Replacing side chains in a nanobody against a TfoX domain protein

The target is a TfoX N-terminal domain-containing protein from Rhodospirillales, possibly just one domain of it: MAVSKDYLDWLCERLEPLGPITPRRMFSGAGLFIDGAMFGIVLNDTLYWKSDALTAAQFDAADCAPFSYQKKTGTTIVAALRKCPDEAFDEDDLLLDWARLGLEAGRRAALKKAARKARTKKPSAKASRAKKVKTKP

The starting nanobody, numbered sequentially along its chain, is: EVQLVESGGGLVQAGGSLRLFCAASGFDVDDDYMAWLRQAPGKRREWVALIIDDDIILYADSVKDRFTISRDNAKNTVSLQMNSLKPEDTAIYFCARDGGEDPDLWGQGTQVTVSS

Structure prediction before any mutation:
Amino acid sequence: MAVSKDYLDWLCERLEPLGPITPRRMFSGAGLFIDGAMFGIVLNDTLYWKSDALTAAQFDAADCAPFSYQKKTGTTIVAALRKCPDEAFDEDDLLLDWARLGLEAGRRAALKKAARKARTKKPSAKASRAKKVKTKP
Amino acid sequence: EVQLVESGGGLVQAGGSLRLFCAASGFDVDDDYMAWLRQAPGKRREWVALIIDDDIILYADSVKDRFTISRDNAKNTVSLQMNSLKPEDTAIYFCARDGGEDPDLWGQGTQVTVSS
Repeated sequence: MAVSKDYLDWLCERLEPLGPITPRRMFSGAGLFIDGAMFGIVLNDTLYWKSDALTAAQFDAADCAPFSYQKKTGTTIVAALRKCPDEAFDEDDLLLDWARLGLEAGRRAALKKAARKARTKKPSAKASRAKKVKTKP
Repeated sequence: EVQLVESGGGLVQAGGSLRLFCAASGFDVDDDYMAWLRQAPGKRREWVALIIDDDIILYADSVKDRFTISRDNAKNTVSLQMNSLKPEDTAIYFCARDGGEDPDLWGQGTQVTVSS
């Protein structure tokens, strides 16, 4: 089932204390962004939080399974995405606690990307590309 | 100016392989998440593969055993290796920035035709 607008609105309302969330629809779900950093994603009606080496132990301790998919060669694990515990949806404070871990990991990923870009950046050209561009027609 | 240009499509026999390329201009492919989508005649556009950051790569179930998305930051390209092609893979393939149903930047597409 594709993720509904009502579900995304409900989720974003619960998570509002984190800051201004921008949901972006992708595939059969949506990514959740604050300031361009993805901190969670809904895939096939399941909410996953972004994770990294600094947050992995907390997700492991709660048995938050990583997103995975089956291939002929075996299971492929996406360790950077961890399932939100079902219990977190029962209490807003629990949901926010898990979401904050996702946001910490998401912000670290965004900072790492920005650091790579700064090493390769040329000084002059980017100011001209502030506008949204649609090229489909 | 910001654009995406796809290439590498063509006609191939079932069971064959193709590699698609997407060249980006006006932005770096590692700045955003990048995707491949496809649209077969008479069907809605569907998501094929998504790459987010360095460590999240997602595939549609129908292609997960056969397709591989990758980025080459030095060449500023995204590619899609397509193996074990089936007639059902016949479509126009689009590279997109943002990767969703309503991405903010698309290429013009490249045709892939798989004959039985």

All structures here are modeled, and the effects on binding are estimates that no experiment has tested.

The first round is I52H + D102W. The binder's Ile52, in CDR2, rests against target Met38, while Asp102, in CDR3, has no stable partner. Where these replacements are made, predicted affinity falls steeply, so the starting design remains the running best. Neither new residue holds a contact, the binder shifts, and its salt bridges from Asp31, Asp54 and Asp55 break. A polar histidine may suit methionine less well than isoleucine does, though the bulky tryptophan could also be responsible.

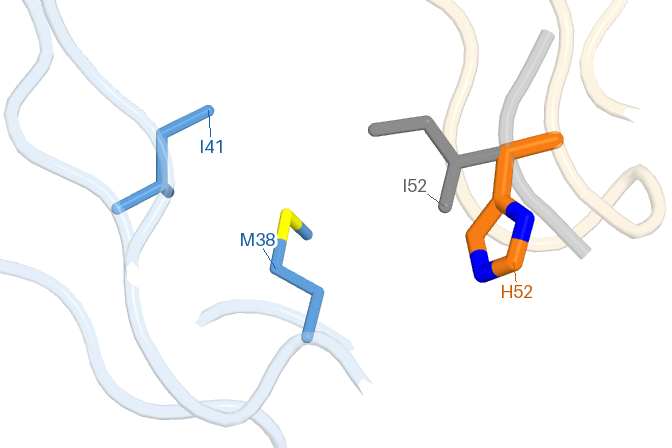
I52H near target Met38 and Ile41, with the old side chain gray, the new one orange and target residues blue. In every panel, a dashed line is a polar contact in that particular model; a bond that most other predictions lack is treated as absent in the text.

Next comes D30E + G99R. Asp30, in CDR1, only grazes target Lys113 and Arg116, and Gly99, in CDR3, grazes target Met26. What the pair does, basically, is boost predicted binding, and it becomes the running best. In a shifted pose, Glu30 forms a salt bridge with target Arg116, and binder Asp31 switches to that arginine from Lys117. Glutamate's extra reach toward this basic helix is a plausible reason, since Arg99 only brings a like charge near target Lys117, but the replacements are not tested apart.

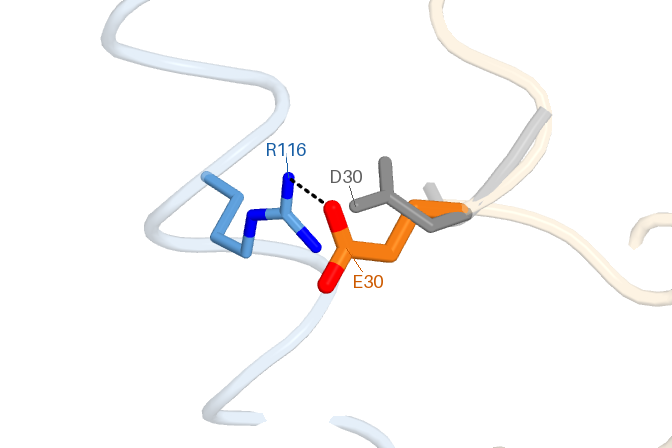
D30E with target Arg116, the old binder laid onto the new pose.

R99E + G100L alters CDR3, where Arg99 sits near target Lys117 and the backbone of Gly100 hydrogen-bonds to target Arg24. The change is predicted to hurt binding badly and is dropped. Glu99 pairs with target Arg24 and Leu100 meets target Met26 and Phe33, but binder Tyr33 loses its hydrogen bond to Met38 and Asp53 its salt bridge to Lys113. The loop may need glycine's flexibility more than these new contacts.

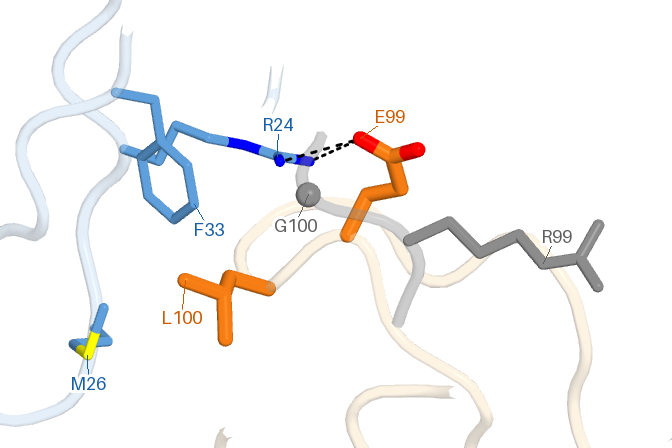
R99E + G100L with target Arg24, Met26 and Phe33, the old binder laid onto the new pose.

I56T + P103Q replaces CDR2's Ile56, which lies against target Val78, Ala80 and Leu81, and CDR3's Pro103, which brushes target Arg24. With these in place, modeled affinity drops sharply, and the running best stands. Thr56 touches target Lys50 and Leu81 but misses Val78 and Ala80, and Gln103 finds no partner. Threonine may be too short to span the patch, and losing proline may loosen CDR3.

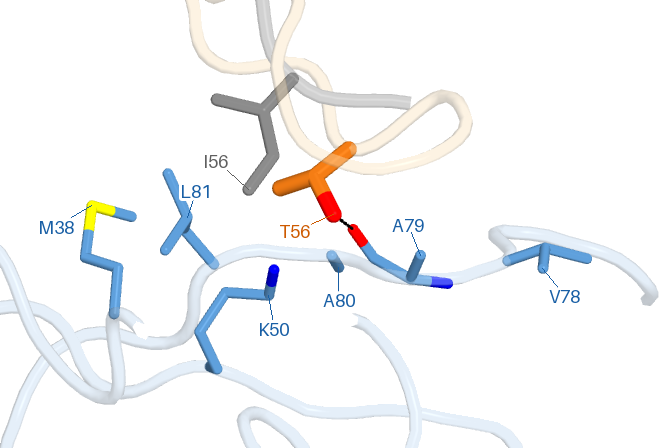
I56T with target Lys50, Val78, Ala80 and Leu81.

D28N + Y33F falls in CDR1. Asp28 skims target Arg116 and Thr120, while Tyr33 contacts target Phe33 and Lys113 and hydrogen-bonds to the backbone of Met38. What this does is greatly reduce predicted binding, so it is discarded. Asn28 has no lasting contact, and the new phenylalanine keeps only the one with target Phe33. The missing hydroxyl is the likelier cause, because a ring alone cannot make that hydrogen bond.

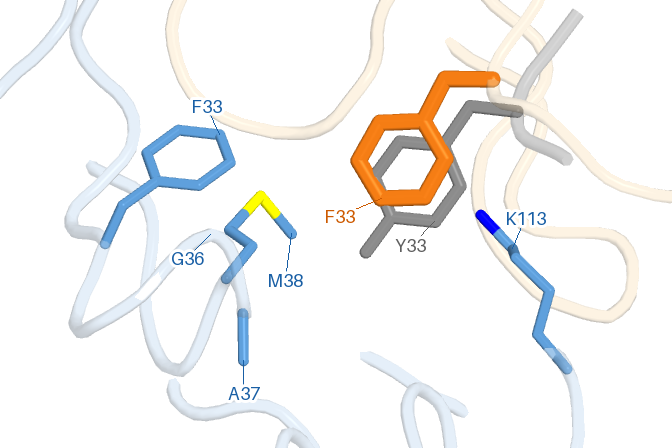
Y33F with target Phe33, Met38 and Lys113.

In D32Y + E101G, CDR1's Asp32 makes only glancing contact with target Lys113 and Lys117, and CDR3's Glu101 hydrogen-bonds through its backbone to target Arg24. The change helps predicted binding and becomes the running best. Tyr32 lies against target Lys117 and hydrogen-bonds to it. Gly101 touches little, but binder Asp102 settles against target Arg24 as Asp98 gives up its salt bridge there. The gain could come from the tyrosine or from the rearranged CDR3.

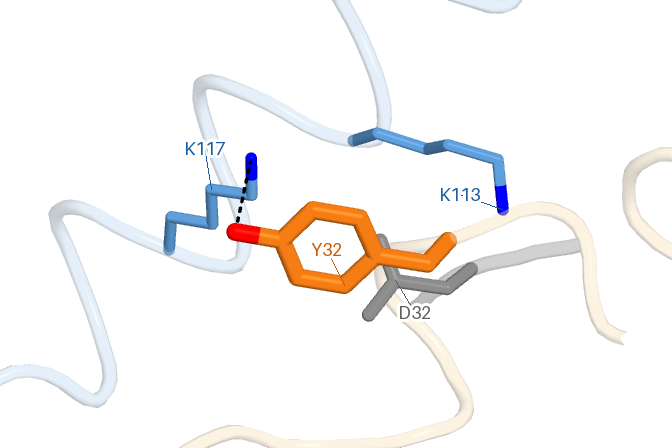
D32Y with target Lys113 and Lys117.

Y32W + D102N replaces the tyrosine on target Lys117 and the aspartate salt-bridged to target Arg24. Where both are made, predicted affinity is about the same, and the running best is retained. Trp32 and Asn102 only graze the target, which suggests that neither former interaction is essential.

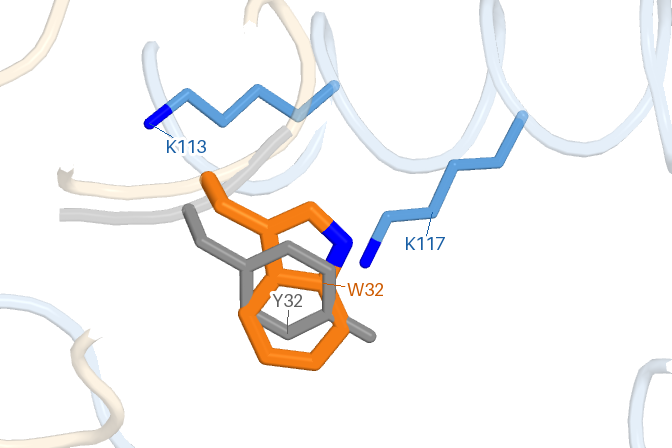
Y32W with target Lys113 and Lys117.

D98L acts alone on a CDR3 aspartate that now just brushes target Phe33. What it does is strengthen predicted binding, giving a new running best. Leu98 has no persistent target contact, yet binder Leu58 regains an earlier contact with target Leu43, and binder Ala60 meets target Phe27. The effect looks indirect: removing an unpaired charge may help the binder seat itself, though the contacts do not establish this.

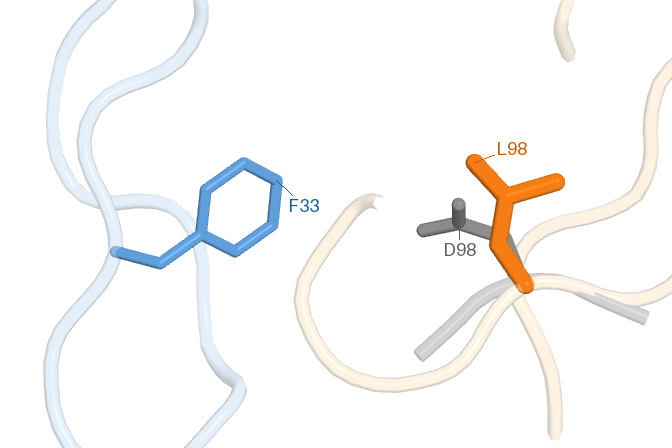
D98L near target Phe33.

I56E puts an acid in place of the isoleucine covering target Val78, Ala80 and Leu81. The change is roughly neutral for predicted binding and is not kept. Glu56 still reaches target Val78 and Ala80, presumably with its carbon stem, so length may matter more here than a wholly nonpolar side chain. Binder Tyr33 and Ile52 lose their contacts with target Met38, perhaps offset by new packing on target Ala109, Lys113 and Lys117.

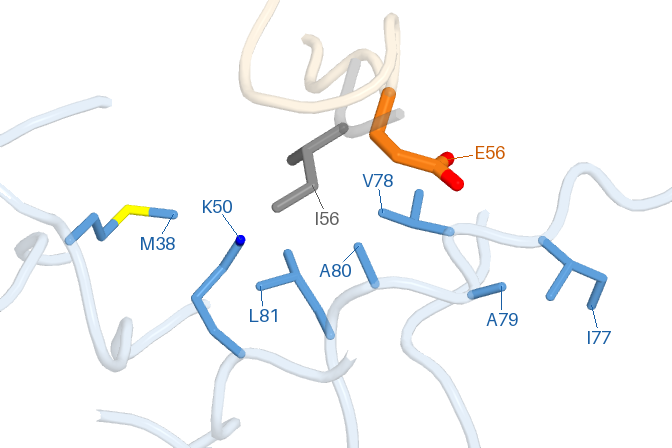
I56E with target Val78, Ala80 and Leu81.

D28V + Y59F replaces Asp28, by now salt-bridged to target Arg116, and CDR2's Tyr59, which leans on target Tyr69. With this pair, computed affinity is essentially preserved, and the running best stays. Val28 makes no steady contact, while Phe59 still meets target Tyr69. The ring seems sufficient at 59, and binder Glu30 and Asp31 probably satisfy Arg116 without Asp28.

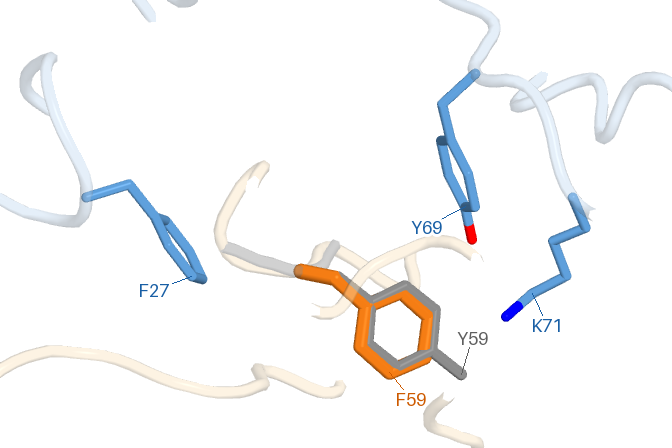
Y59F with target Phe27, Tyr69 and Lys71.

L58Q + Y59H changes that same tyrosine along with its CDR2 neighbor Leu58, which nestles among target Phe27, Leu43 and Phe67. What the pair does is cut predicted binding severely, and it is set aside. Gln58 retains only target Leu43, His59 loses hold of Tyr69, and the binder shifts, with Asp28 and Asp31 moving from target Arg116 to Lys117. More polar side chains probably fit this hydrophobic surface poorly.

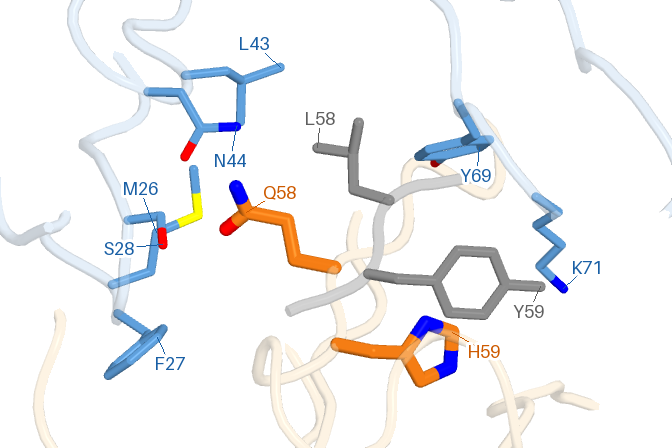
L58Q + Y59H with target Phe27, Leu43 and Tyr69.

Y33V + I56V shrinks both the tyrosine that engages target Phe33 and Met38 and the isoleucine on target Val78, Ala80 and Leu81. The change does heavy damage to predicted binding and is not carried forward. Val33 has no stable contact, Val56 trades target Val78 and Ala80 for Lys50, and the pose moves. Both valines seem too short, and their separate costs are unknown.

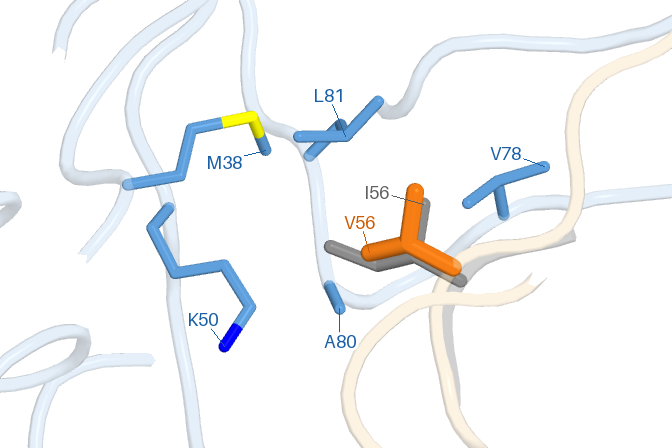
I56V with target Lys50, Val78, Ala80 and Leu81.

In D28G + G101K, Asp28 starts out paired with target Arg116, and Gly101 lightly touches target Arg24, Met26 and Phe33. Where these are replaced, predicted affinity slips, leaving the running best unchanged. Gly28 makes no contact, and binder Glu30 loses its salt bridge to Arg116. Lys101 lies against target Thr22, Arg24 and Phe33, setting positive charge beside positive charge. Since valine is tolerated at 28, that repulsion is a reasonable suspect, although glycine could also loosen CDR1.

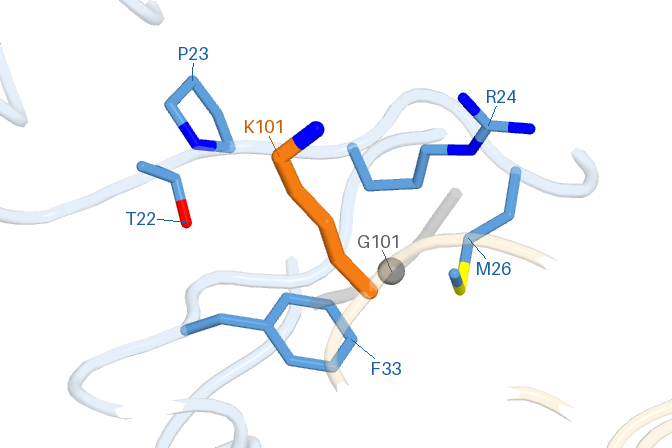
G101K with target Thr22, Arg24 and Phe33.

Y33K + D102T replaces the tyrosine at target Phe33 and Met38 and the aspartate paired with target Arg24. What this does is weaken predicted binding considerably, so it is dropped. Lys33 reaches target Phe33 but lacks the hydrogen bond to Met38, and Thr102 hydrogen-bonds to Arg24. Because asparagine is tolerated at 102, the lost tyrosine is the more probable cause.

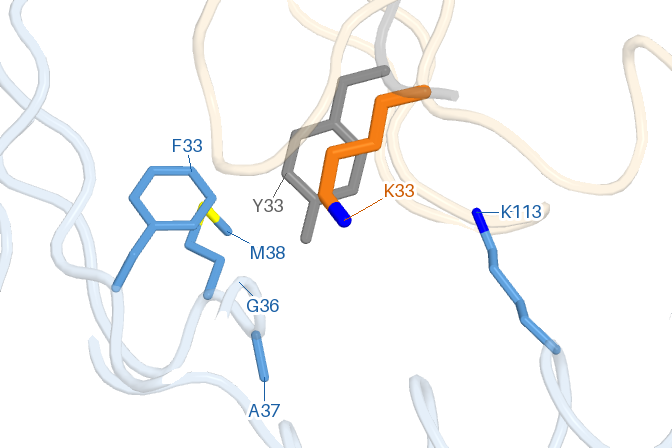
Y33K with target Phe33, Met38 and Lys113.

D54E + I56V lies within CDR2, where Asp54 skims target Lys112 and Ile56 covers target Val78, Ala80 and Leu81. The change hurts predicted binding, and the running best holds. Glu54 finds no partner. Val56 touches target Lys50, Val78 and Leu81 but again misses Ala80, and binder Leu58 and Ala60 come away from target Leu43 and Phe27 respectively. This fits a need for reach at 56, without isolating it.

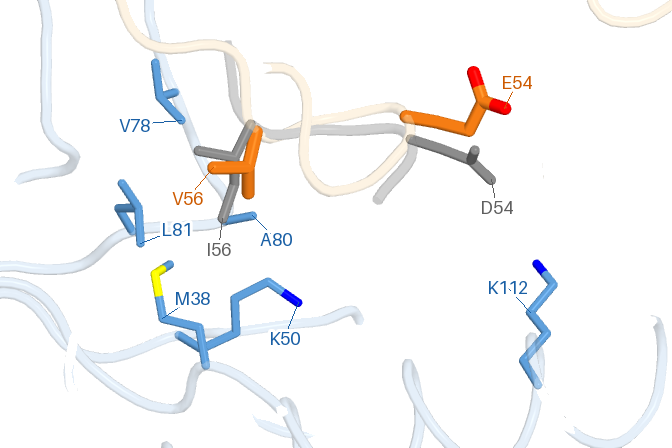
D54E + I56V with target Val78, Ala80, Leu81 and Lys112.

L50Y + Y59L, also in CDR2, replaces Leu50 on target Phe27 and Tyr59 on target Tyr69. With both made, modeled affinity declines, and neither is kept. The new residues retain those partners and Tyr50 adds target Met26, but binder Trp47 loses Met26 and Leu58 loses Leu43. The larger residue at 50 may crowd its neighbors, or leucine may be a poor substitute for the ring at 59.

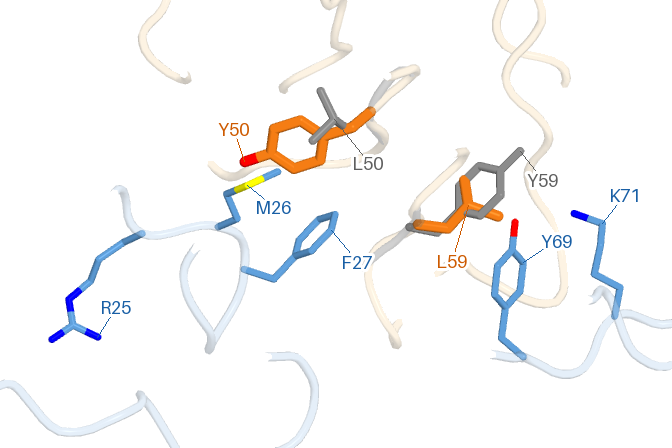
L50Y + Y59L with target Met26, Phe27 and Tyr69.

D55R reverses the charge of a CDR2 residue resting on target Ala80. What it does, basically, is leave predicted binding as it was, so the running best stays. Arg55 also rests on Ala80, and binder Ile56 adds a contact with target Lys50. Charge appears to matter little here.

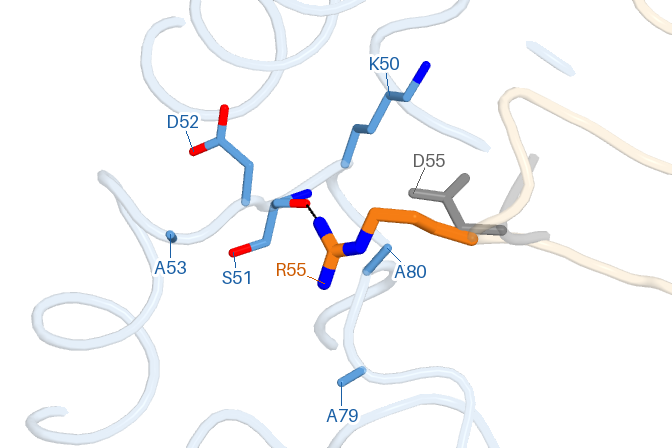
D55R with target Lys50 and Ala80.

L58D puts an acid where leucine sits among target Phe27, Leu43 and Phe67. The change hurts predicted binding severely and is discarded. The binder shifts, and Asp58 leaves Leu43 and Phe67 to lie along target Met26, Phe27 and Ser28, hydrogen-bonding to the serine. CDR1's salt bridges from Asp28 and Asp31 to target Arg116 break as well. New hydrogen bonds apparently cannot repay the loss of hydrophobic packing, and this single replacement pins the cost on position 58.

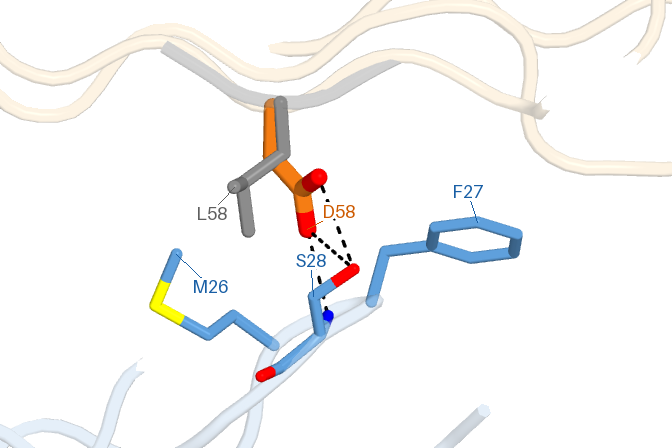
L58D with target Met26, Phe27 and Ser28, the old binder laid onto the new pose.

The best design overall carries D30E + D32Y + D98L + G99R + E101G. It has a confidently modeled interface and is predicted to bind far better than the start. Its sequence is: EVQLVESGGGLVQAGGSLRLFCAASGFDVEDYYMAWLRQAPGKRREWVALIIDDDIILYADSVKDRFTISRDNAKNTVSLQMNSLKPEDTAIYFCARLRGGDPDLWGQGTQVTVSS

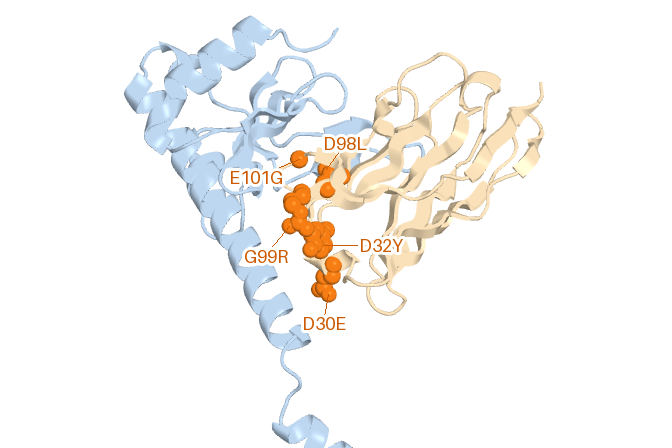
The final complex, with the target pale blue, the binder pale orange and side chains that differ from the start as orange spheres.

Against this target, the predictions favor a hydrophobic CDR2 face flanked by acids. The firmest preference is leucine at binder position 58, against target Phe27, Leu43 and Phe67. Evidence from paired replacements supports tyrosine at 33 for target Phe33 and the Met38 backbone, isoleucine at 52 for Met38, leucine at 50 for Phe27, and tyrosine or phenylalanine at 59 for Tyr69. Position 56 seems to need enough length to reach target Val78 and Ala80, which isoleucine and glutamate both supply.

On the charged side, the favored design sets binder Glu30 and Asp31 against target Arg116, and Asp53 against target Lys50 and Lys113. In CDR3 it has leucine rather than aspartate at 98, and glycines at 100 and 101. Positions 28, 32, 55 and 102 tolerate some variation. The predictions argue against polar residues at 58, short ones at 56, giving up Tyr33, and placing a positive side chain beside target Arg24.